The starting design is a nanobody that sits against the strands and loops of its target, a segment of mitochondrial aspartate aminotransferase.

Target sequence: MADRIISMRQSLVQLLAKEGSQRDWSHIVNQIGMFCFSGLTPEQVDRLTQDYSIYLTRDGRISIAGLSSSNVHHLAHAMHQVTK

Starting nanobody: QVQLQESGGGLVQAGGSLRLSCAASGSKFPILFMGWYRQAPGKQRELVAHSDIAGYTNYADSVKGRFTISRDNAKNTVYLQMNSLKPEDTAVYYCNALGEPRPLHIEEYWGQGTQVTVSS

In silico complex, binder last:
Amino acid sequence: MADRIISMRQSLVQLLAKEGSQRDWSHIVNQIGMFCFSGLTPEQVDRLTQDYSIYLTRDGRISIAGLSSSNVHHLAHAMHQVTK
Amino acid sequence: QVQLQESGGGLVQAGGSLRLSCAASGSKFPILFMGWYRQAPGKQRELVAHSDIAGYTNYADSVKGRFTISRDNAKNTVYLQMNSLKPEDTAVYYCNALGEPRPLHIEEYWGQGTQVTVSS
């Protein structure tokens, strides 16, 4: 379980780089726990909800527990789109 | 329908202690995160402490060393032990919880609040 959480954090950062993101996302792999502080603004979080049906907290926390191989590409794409 | 029930607030002299409790009921999914926020009159609500289901904790700088958050996952209950209380700690304390009924769909829940008053 912990290995899966670590793996998902690493995959998300790798996929953000693959999407072309030039932002520093290293905080995603440096955090621990079941949630990740993404660094997104409330406005960017609103765009994730409206345009991609991804629901974070307003302060930008992502549920790492909810990530899987079936949705991590969608999340990475959406995060890049709202931050580019 | 997740409901949060706070208890343990009250009036206490400076230097005293209180222990807050918050129990979550009605959830058909794990409550992944529980914590405490507070709001003093005329001020914005601020984070005090939080704990996730894996046991990781975080504290506001103003309470580090004085407050301790703990969690009983079997009861979906979070506790806040508040020691060395100061008049500045006077506020309504709100329980906060995060659930995830579907992947990547966080839902946030709030309690009604419990008053903590610290007299000098």

Numbering runs sequentially along each chain, with no antibody scheme. All structures here are computed, and every verdict on binding comes from a prediction rather than a measurement.

The binder's CDR1 rests Leu32 and Phe33 on target Phe35, while CDR2 covers target Ile32, Gly33 and Met34. In CDR3, Leu98 and Ile106 also touch Phe35, and Leu104 and Ile106 form backbone hydrogen bonds with target Tyr55. Each candidate is built on the current lead, initially this design, and compared with it.

Problem: Does predicted binding survive Y56L/E100R/H105R/E108L intact?

Solution: No, it weakens sharply. In the current lead, binder Tyr56 covers target Ile32 and Gly33, Glu100 hydrogen-bonds to target Ser63, His105 touches target Tyr55, and Glu108 grazes target Arg61. The candidate has no reliable pose, but its added positive charge may sit poorly near the target's arginines.

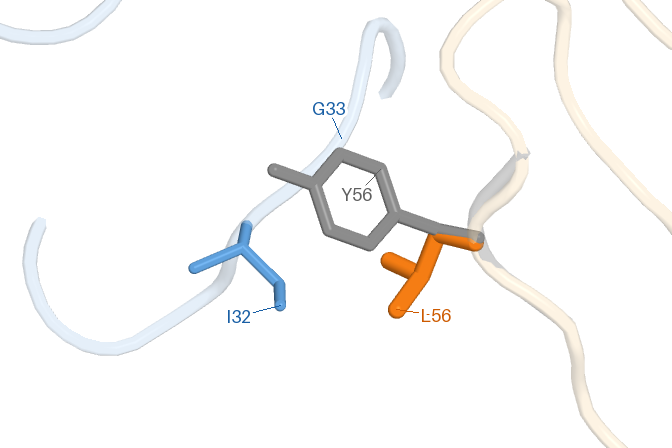
Y56L overlaid on the earlier pose near target Ile32 and Gly33, with the old side chain gray, the new one orange and target residues blue. Only one of the repeated predictions is pictured each time, with dashes for its possible hydrogen bonds; the text goes by what most predictions agree on, which may be fewer bonds.

Problem: Does D52E/I53V/Y56W raise, lower or preserve predicted binding?

Solution: It roughly preserves it. Binder Glu52 keeps the aspartate's hydrogen bond to the backbone of target Met34, Val53 leans on that methionine, and Trp56 trades target Ile32 for Met34. Similar chemistry seems to do a similar job, and the current lead stays.

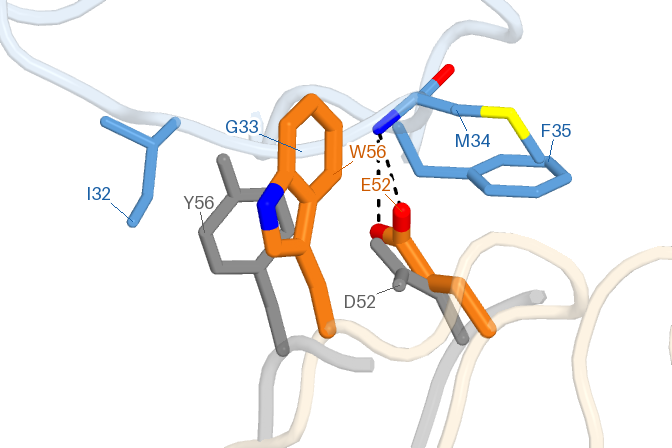
D52E and Y56W beside target Ile32, Gly33, Met34 and Phe35.

Problem: Is F33E expected to enhance or reduce affinity?

Solution: It is expected to enhance it greatly. Binder Phe33 lies against target Phe35 and Arg61. Glutamate keeps the Phe35 contact and forms a salt bridge with Arg61, probably a better match for a charged neighbor. Binder Glu108 also gains a salt bridge, with target Arg58. This becomes the current lead.

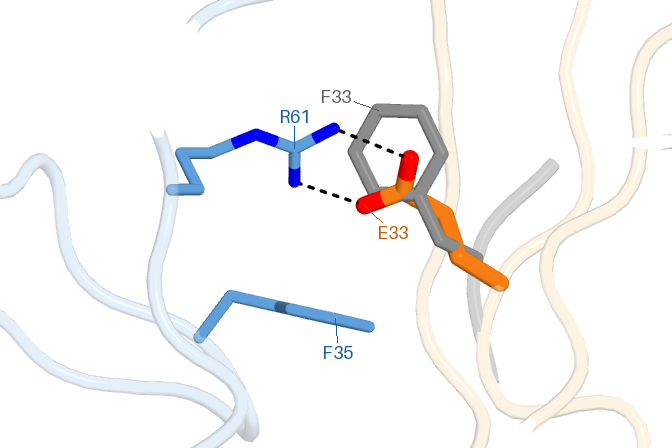
F33E with target Phe35 and Arg61.

Problem: Is binding predicted to survive L32A/L98I/I106L intact?

Solution: No, it weakens. Binder Ala32 cannot reach target Ala65 as leucine does, Ile98 keeps the same partners, and Leu106 shifts from target Thr57 toward Tyr55 and Leu56. Binder Glu108 loses its salt bridge to target Arg58. Small shape changes may add up, though no single mutation can be blamed.

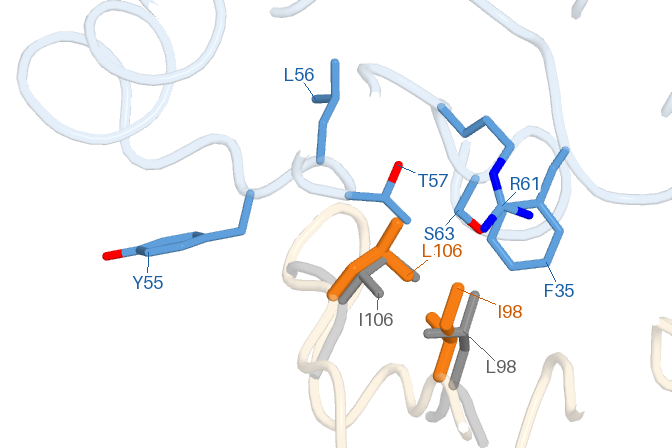
I106L and L98I among target Phe35, Tyr55, Leu56 and Thr57.

Problem: Does H50R raise, lower or preserve modelled binding?

Solution: It leaves it about the same. Binder His50 only brushes target Arg61. Arginine reaches a salt bridge with target Asp59 but also brings its positive charge close to Arg61, so attraction and repulsion may cancel. The current lead is unchanged.

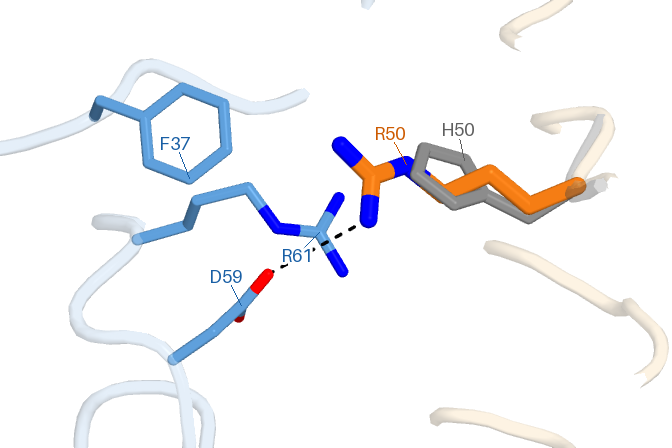
H50R near target Phe37, Asp59 and Arg61.

Problem: Should we expect F29S/L32K/H50R to enhance or reduce affinity?

Solution: The prediction is enhancement. This time binder Arg50 hydrogen-bonds to the backbone of target Phe35 and lies against target Phe37. Binder Lys32 touches target Met34 and Phe35, while position 29 stays off the interface. Binder Tyr37 and Asn96 gain hydrogen bonds to target Arg61. Since H50R alone changes little, the gain seems to need one or both companion mutations. All three enter the current lead.

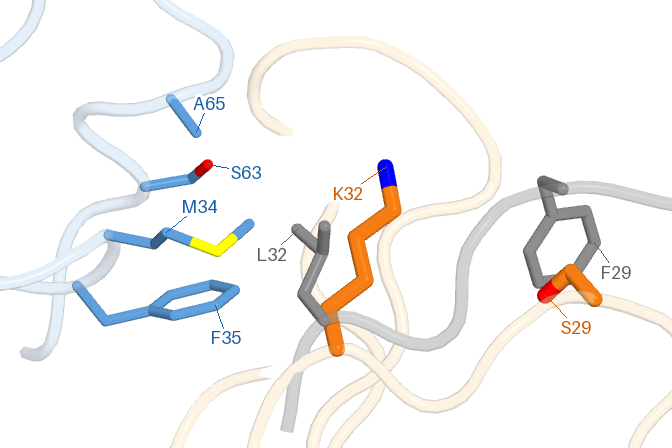
L32K and F29S, with target Met34, Phe35 and Ala65.

Problem: Does modelled binding come through I53K intact?

Solution: No, it falls steeply. Binder Ile53 nestles against target Met34, whereas lysine finds no lasting partner. The hydrogen bonds from binder Arg50 and Asn96 disappear too. A small hydrophobic contact may be steadying the wider interface.

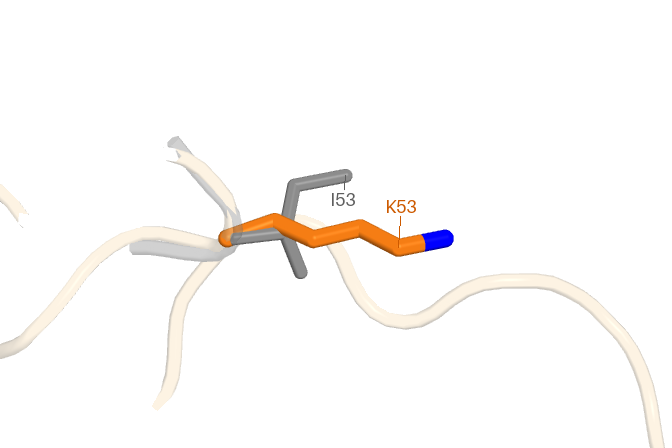
I53K, with the old binder overlaid on the new pose and no target residue near enough to draw.

Problem: Does R50H raise, lower or preserve predicted binding?

Solution: It lowers it drastically, leaving no dependable pose. Histidine is probably too short to reproduce binder Arg50's hydrogen bond to the target Phe35 backbone and its contact with target Phe37. Earlier designs tolerate histidine here, so the value of arginine appears to depend on the surrounding sequence.

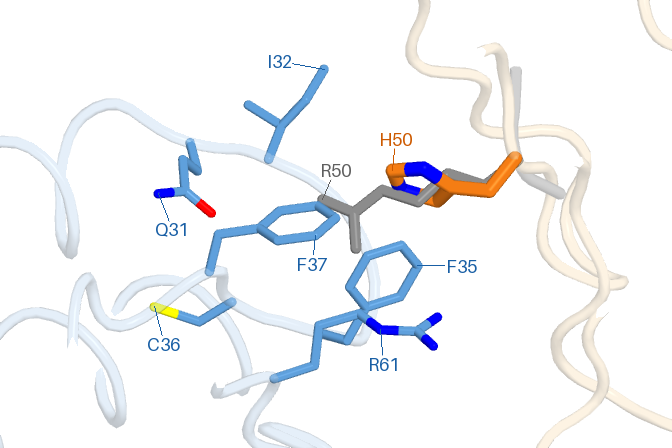
R50H near target Phe35, Cys36, Phe37 and Arg61.

Problem: Is N96I/L98W/P103K/L104F expected to enhance or reduce affinity?

Solution: It is expected to reduce it heavily, and the pose becomes uncertain. Isoleucine cannot supply binder Asn96's hydrogen bond to target Arg61. Larger rings may also crowd the places where binder Leu98 meets target Phe35 and Leu104 meets target Leu67 and Asn71. Binder Pro103 has little contact to lose.

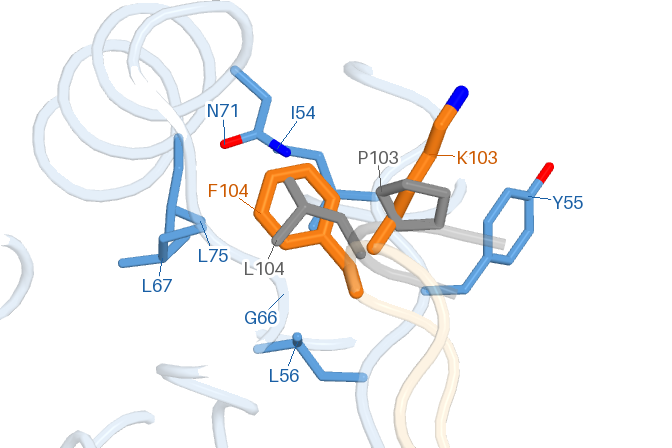
L104F and P103K around target Tyr55, Gly66, Leu67 and Asn71.

Problem: Does predicted binding survive E108R intact?

Solution: No, it drops sharply, with no convincing pose. In the current lead, binder Glu108 forms a salt bridge with target Arg61 and a hydrogen bond to the backbone of target Arg58. Reversing the charge likely turns attraction into repulsion, which nearby target Asp59 apparently cannot offset.

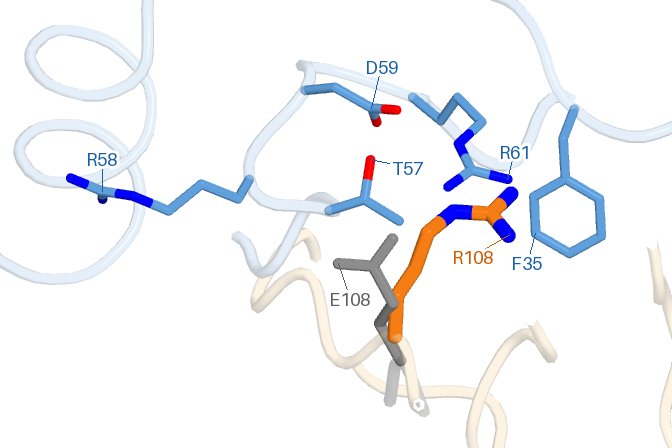
E108R overlaid on the earlier pose beside target Arg58, Asp59 and Arg61.

Problem: Does I31M/Y56V/G99Q/I106V raise, lower or preserve computed binding?

Solution: It raises it. Binder Val56 covers target Ile32 and Gly33 as tyrosine does. Val106 keeps the backbone hydrogen bond with target Tyr55 and now presses against that residue, giving up target Ile62 and Ser63. Binder positions 31 and 99 make no lasting contact before or after. These contacts do not clearly explain the gain, and all four mutations join the current lead.

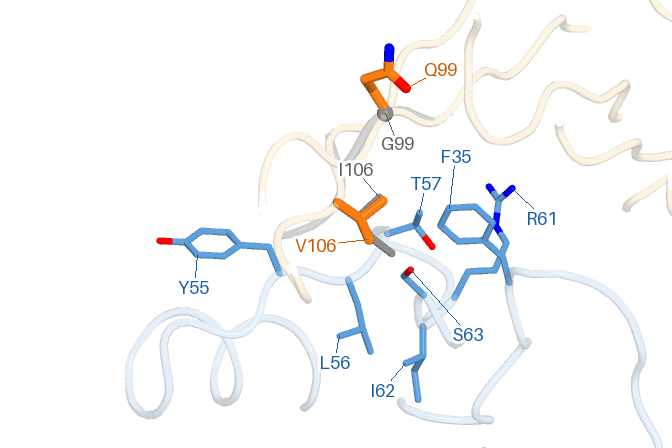
I106V and G99Q, with target Phe35, Tyr55, Leu56 and Ile62.

Problem: Is R50M/D52L/P103F expected to enhance or reduce affinity?

Solution: A large reduction is expected, and no pose is trustworthy. Binder Arg50 and Asp52 hydrogen-bond to the target backbone at Phe35 and Met34, respectively. Methionine and leucine cannot replace those bonds, a plausible cause, although the added bulk at binder position 103 could contribute.

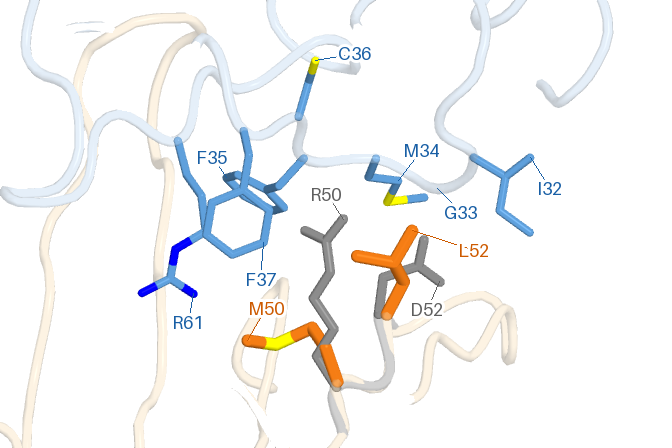
R50M and D52L overlaid on the earlier pose along target Met34, Phe35 and Phe37.

Problem: Is binding predicted to survive E33Q/D52E/P103V intact?

Solution: No, it weakens greatly and the placement is uncertain. Glutamine has nearly the shape of binder Glu33 but lacks the charge for its salt bridge with target Arg61. That loss is the natural suspect, since D52E is tolerated in an earlier combination and binder Pro103 only skims the target.

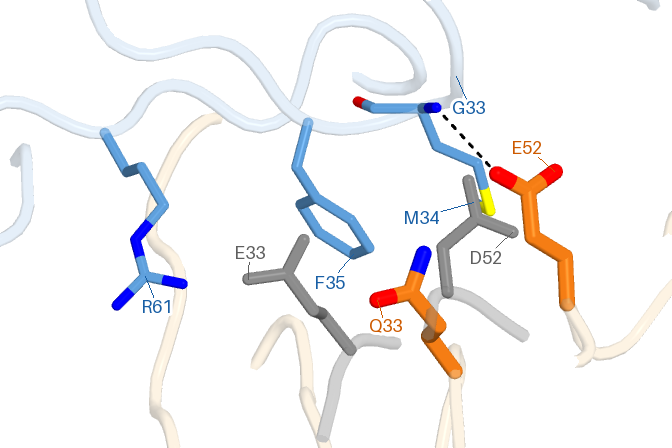
D52E and E33Q near target Met34, Phe35 and Arg61.

Problem: Does E33L/L98F/V106W raise, lower or preserve predicted binding?

Solution: It lowers it severely, with no credible pose. All three original binder residues touch target Phe35. Leucine gives up the salt bridge to target Arg61, and the two aromatic replacements may overfill the space around Phe35.

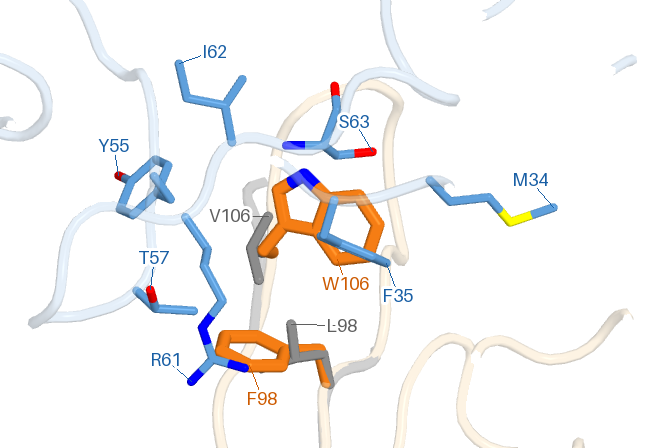
V106W and L98F overlaid on the earlier pose by target Phe35, Tyr55 and Arg61.

Problem: Should we expect N96T/L98I/L104W/V106L to enhance or reduce affinity?

Solution: The prediction is a steep reduction, without a settled pose. Threonine may fall short of target Arg61, which binder Asn96 reaches. Enlarging binder Leu104 and Val106 could disturb their backbone pairing with target Tyr55. Isoleucine at 98 and leucine at 106 also feature in an earlier weakened candidate.

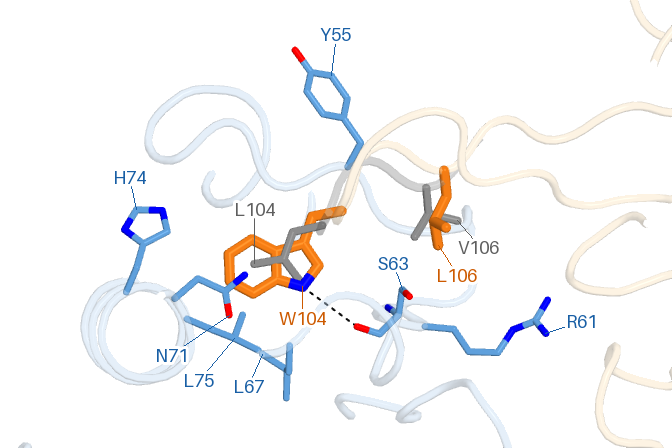
L104W and V106L near target Tyr55, Ser63, Leu67 and Asn71.

Problem: Does modelled binding come through L98W/P103T/H105M intact?

Solution: No, it falls a long way, and the pose is unresolved. Binder Leu98 fits among target Phe35, Thr57 and Arg61, where tryptophan may be too large. Replacing binder Pro103 could also loosen the loop, and methionine removes the His105 ring from beside target Tyr55.

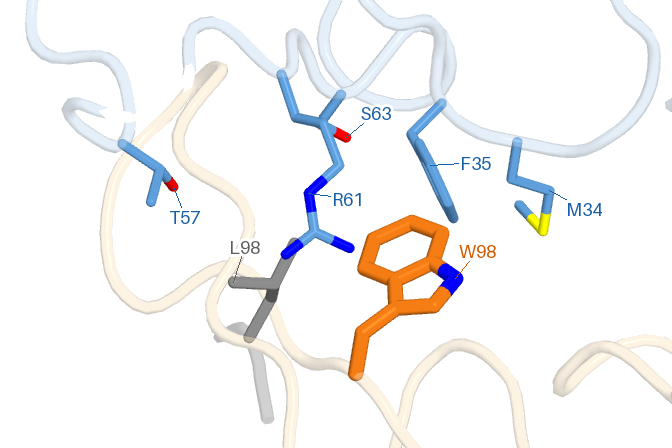
L98W among target Phe35, Thr57 and Arg61.

Problem: Does T57A/L104F/E108G raise, lower or preserve computed binding?

Solution: It lowers it greatly, again without a reliable pose. Binder Thr57 only grazes target Ile32, so the other mutations are likelier causes. Glycine removes binder Glu108's salt bridge to target Arg61, and phenylalanine may fit less well than binder Leu104 against target Leu67 and Asn71.

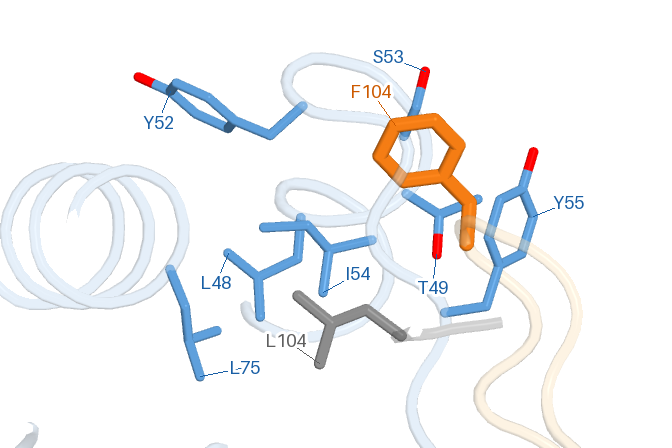
L104F overlaid on the earlier pose near target Ile54, Tyr55 and Leu75.

Problem: Is E33D/R50K/N96D expected to enhance or reduce affinity?

Solution: It is expected to reduce it sharply. The shorter binder Asp33 still touches target Phe35 but loses the salt bridge to target Arg61. Binder Lys50 keeps target Phe37 but loses the backbone hydrogen bond. Binder Asp96 makes a new salt bridge with Arg61, apparently too little to compensate. Reach and geometry seem to matter alongside charge.

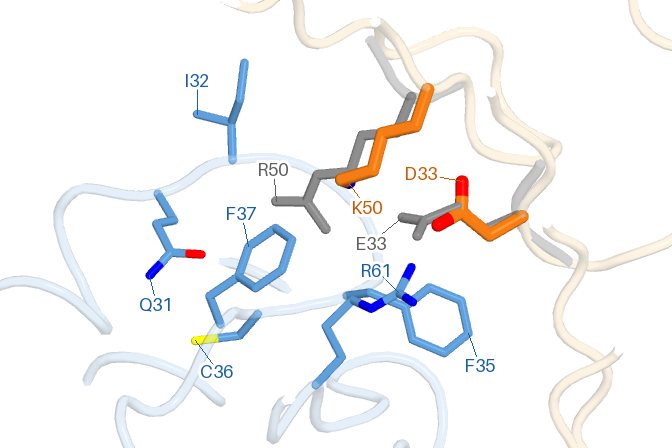
R50K and E33D beside target Phe35, Phe37 and Arg61.

The best design carries F29S/I31M/L32K/F33E/H50R/Y56V/G99Q/I106V. It has a confidently modelled interface and is predicted to bind far better than the start.

Final nanobody: QVQLQESGGGLVQAGGSLRLSCAASGSKSPMKEMGWYRQAPGKQRELVARSDIAGVTNYADSVKGRFTISRDNAKNTVYLQMNSLKPEDTAVYYCNALQEPRPLHVEEYWGQGTQVTVSS

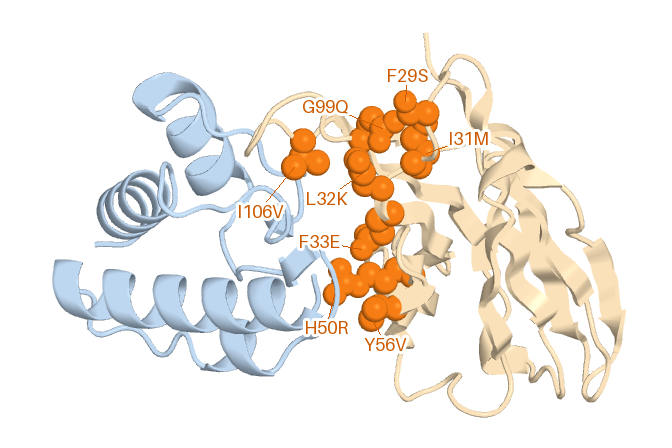
The final complex, with the target pale blue, the binder pale orange and side chains that differ from the start as orange spheres.

The predictions favor a binder that surrounds target Arg61 with acidic and polar partners: glutamates at 33 and 108 for salt bridges, with Tyr37 and Asn96 for hydrogen bonds. They also favor hydrogen bonds to the target backbone at Met34 and Phe35, supplied by an acid at binder position 52 and, in the final sequence context, arginine at 50.

The favored hydrophobic contacts are modest in size: binder Ile53 on target Met34, Leu98 and Val106 on target Phe35, and Leu104 on target Leu67, with the backbones of 104 and 106 paired to target Tyr55. Binder position 56 appears more forgiving.

The clearest changes to avoid, each predicted to be costly on its own, are lysine at binder position 53, arginine at 108 and a return to histidine at 50. The predictions also discourage neutralizing or shortening Glu33 and placing large aromatics at 98, 104 or 106, though that evidence comes from combined mutations.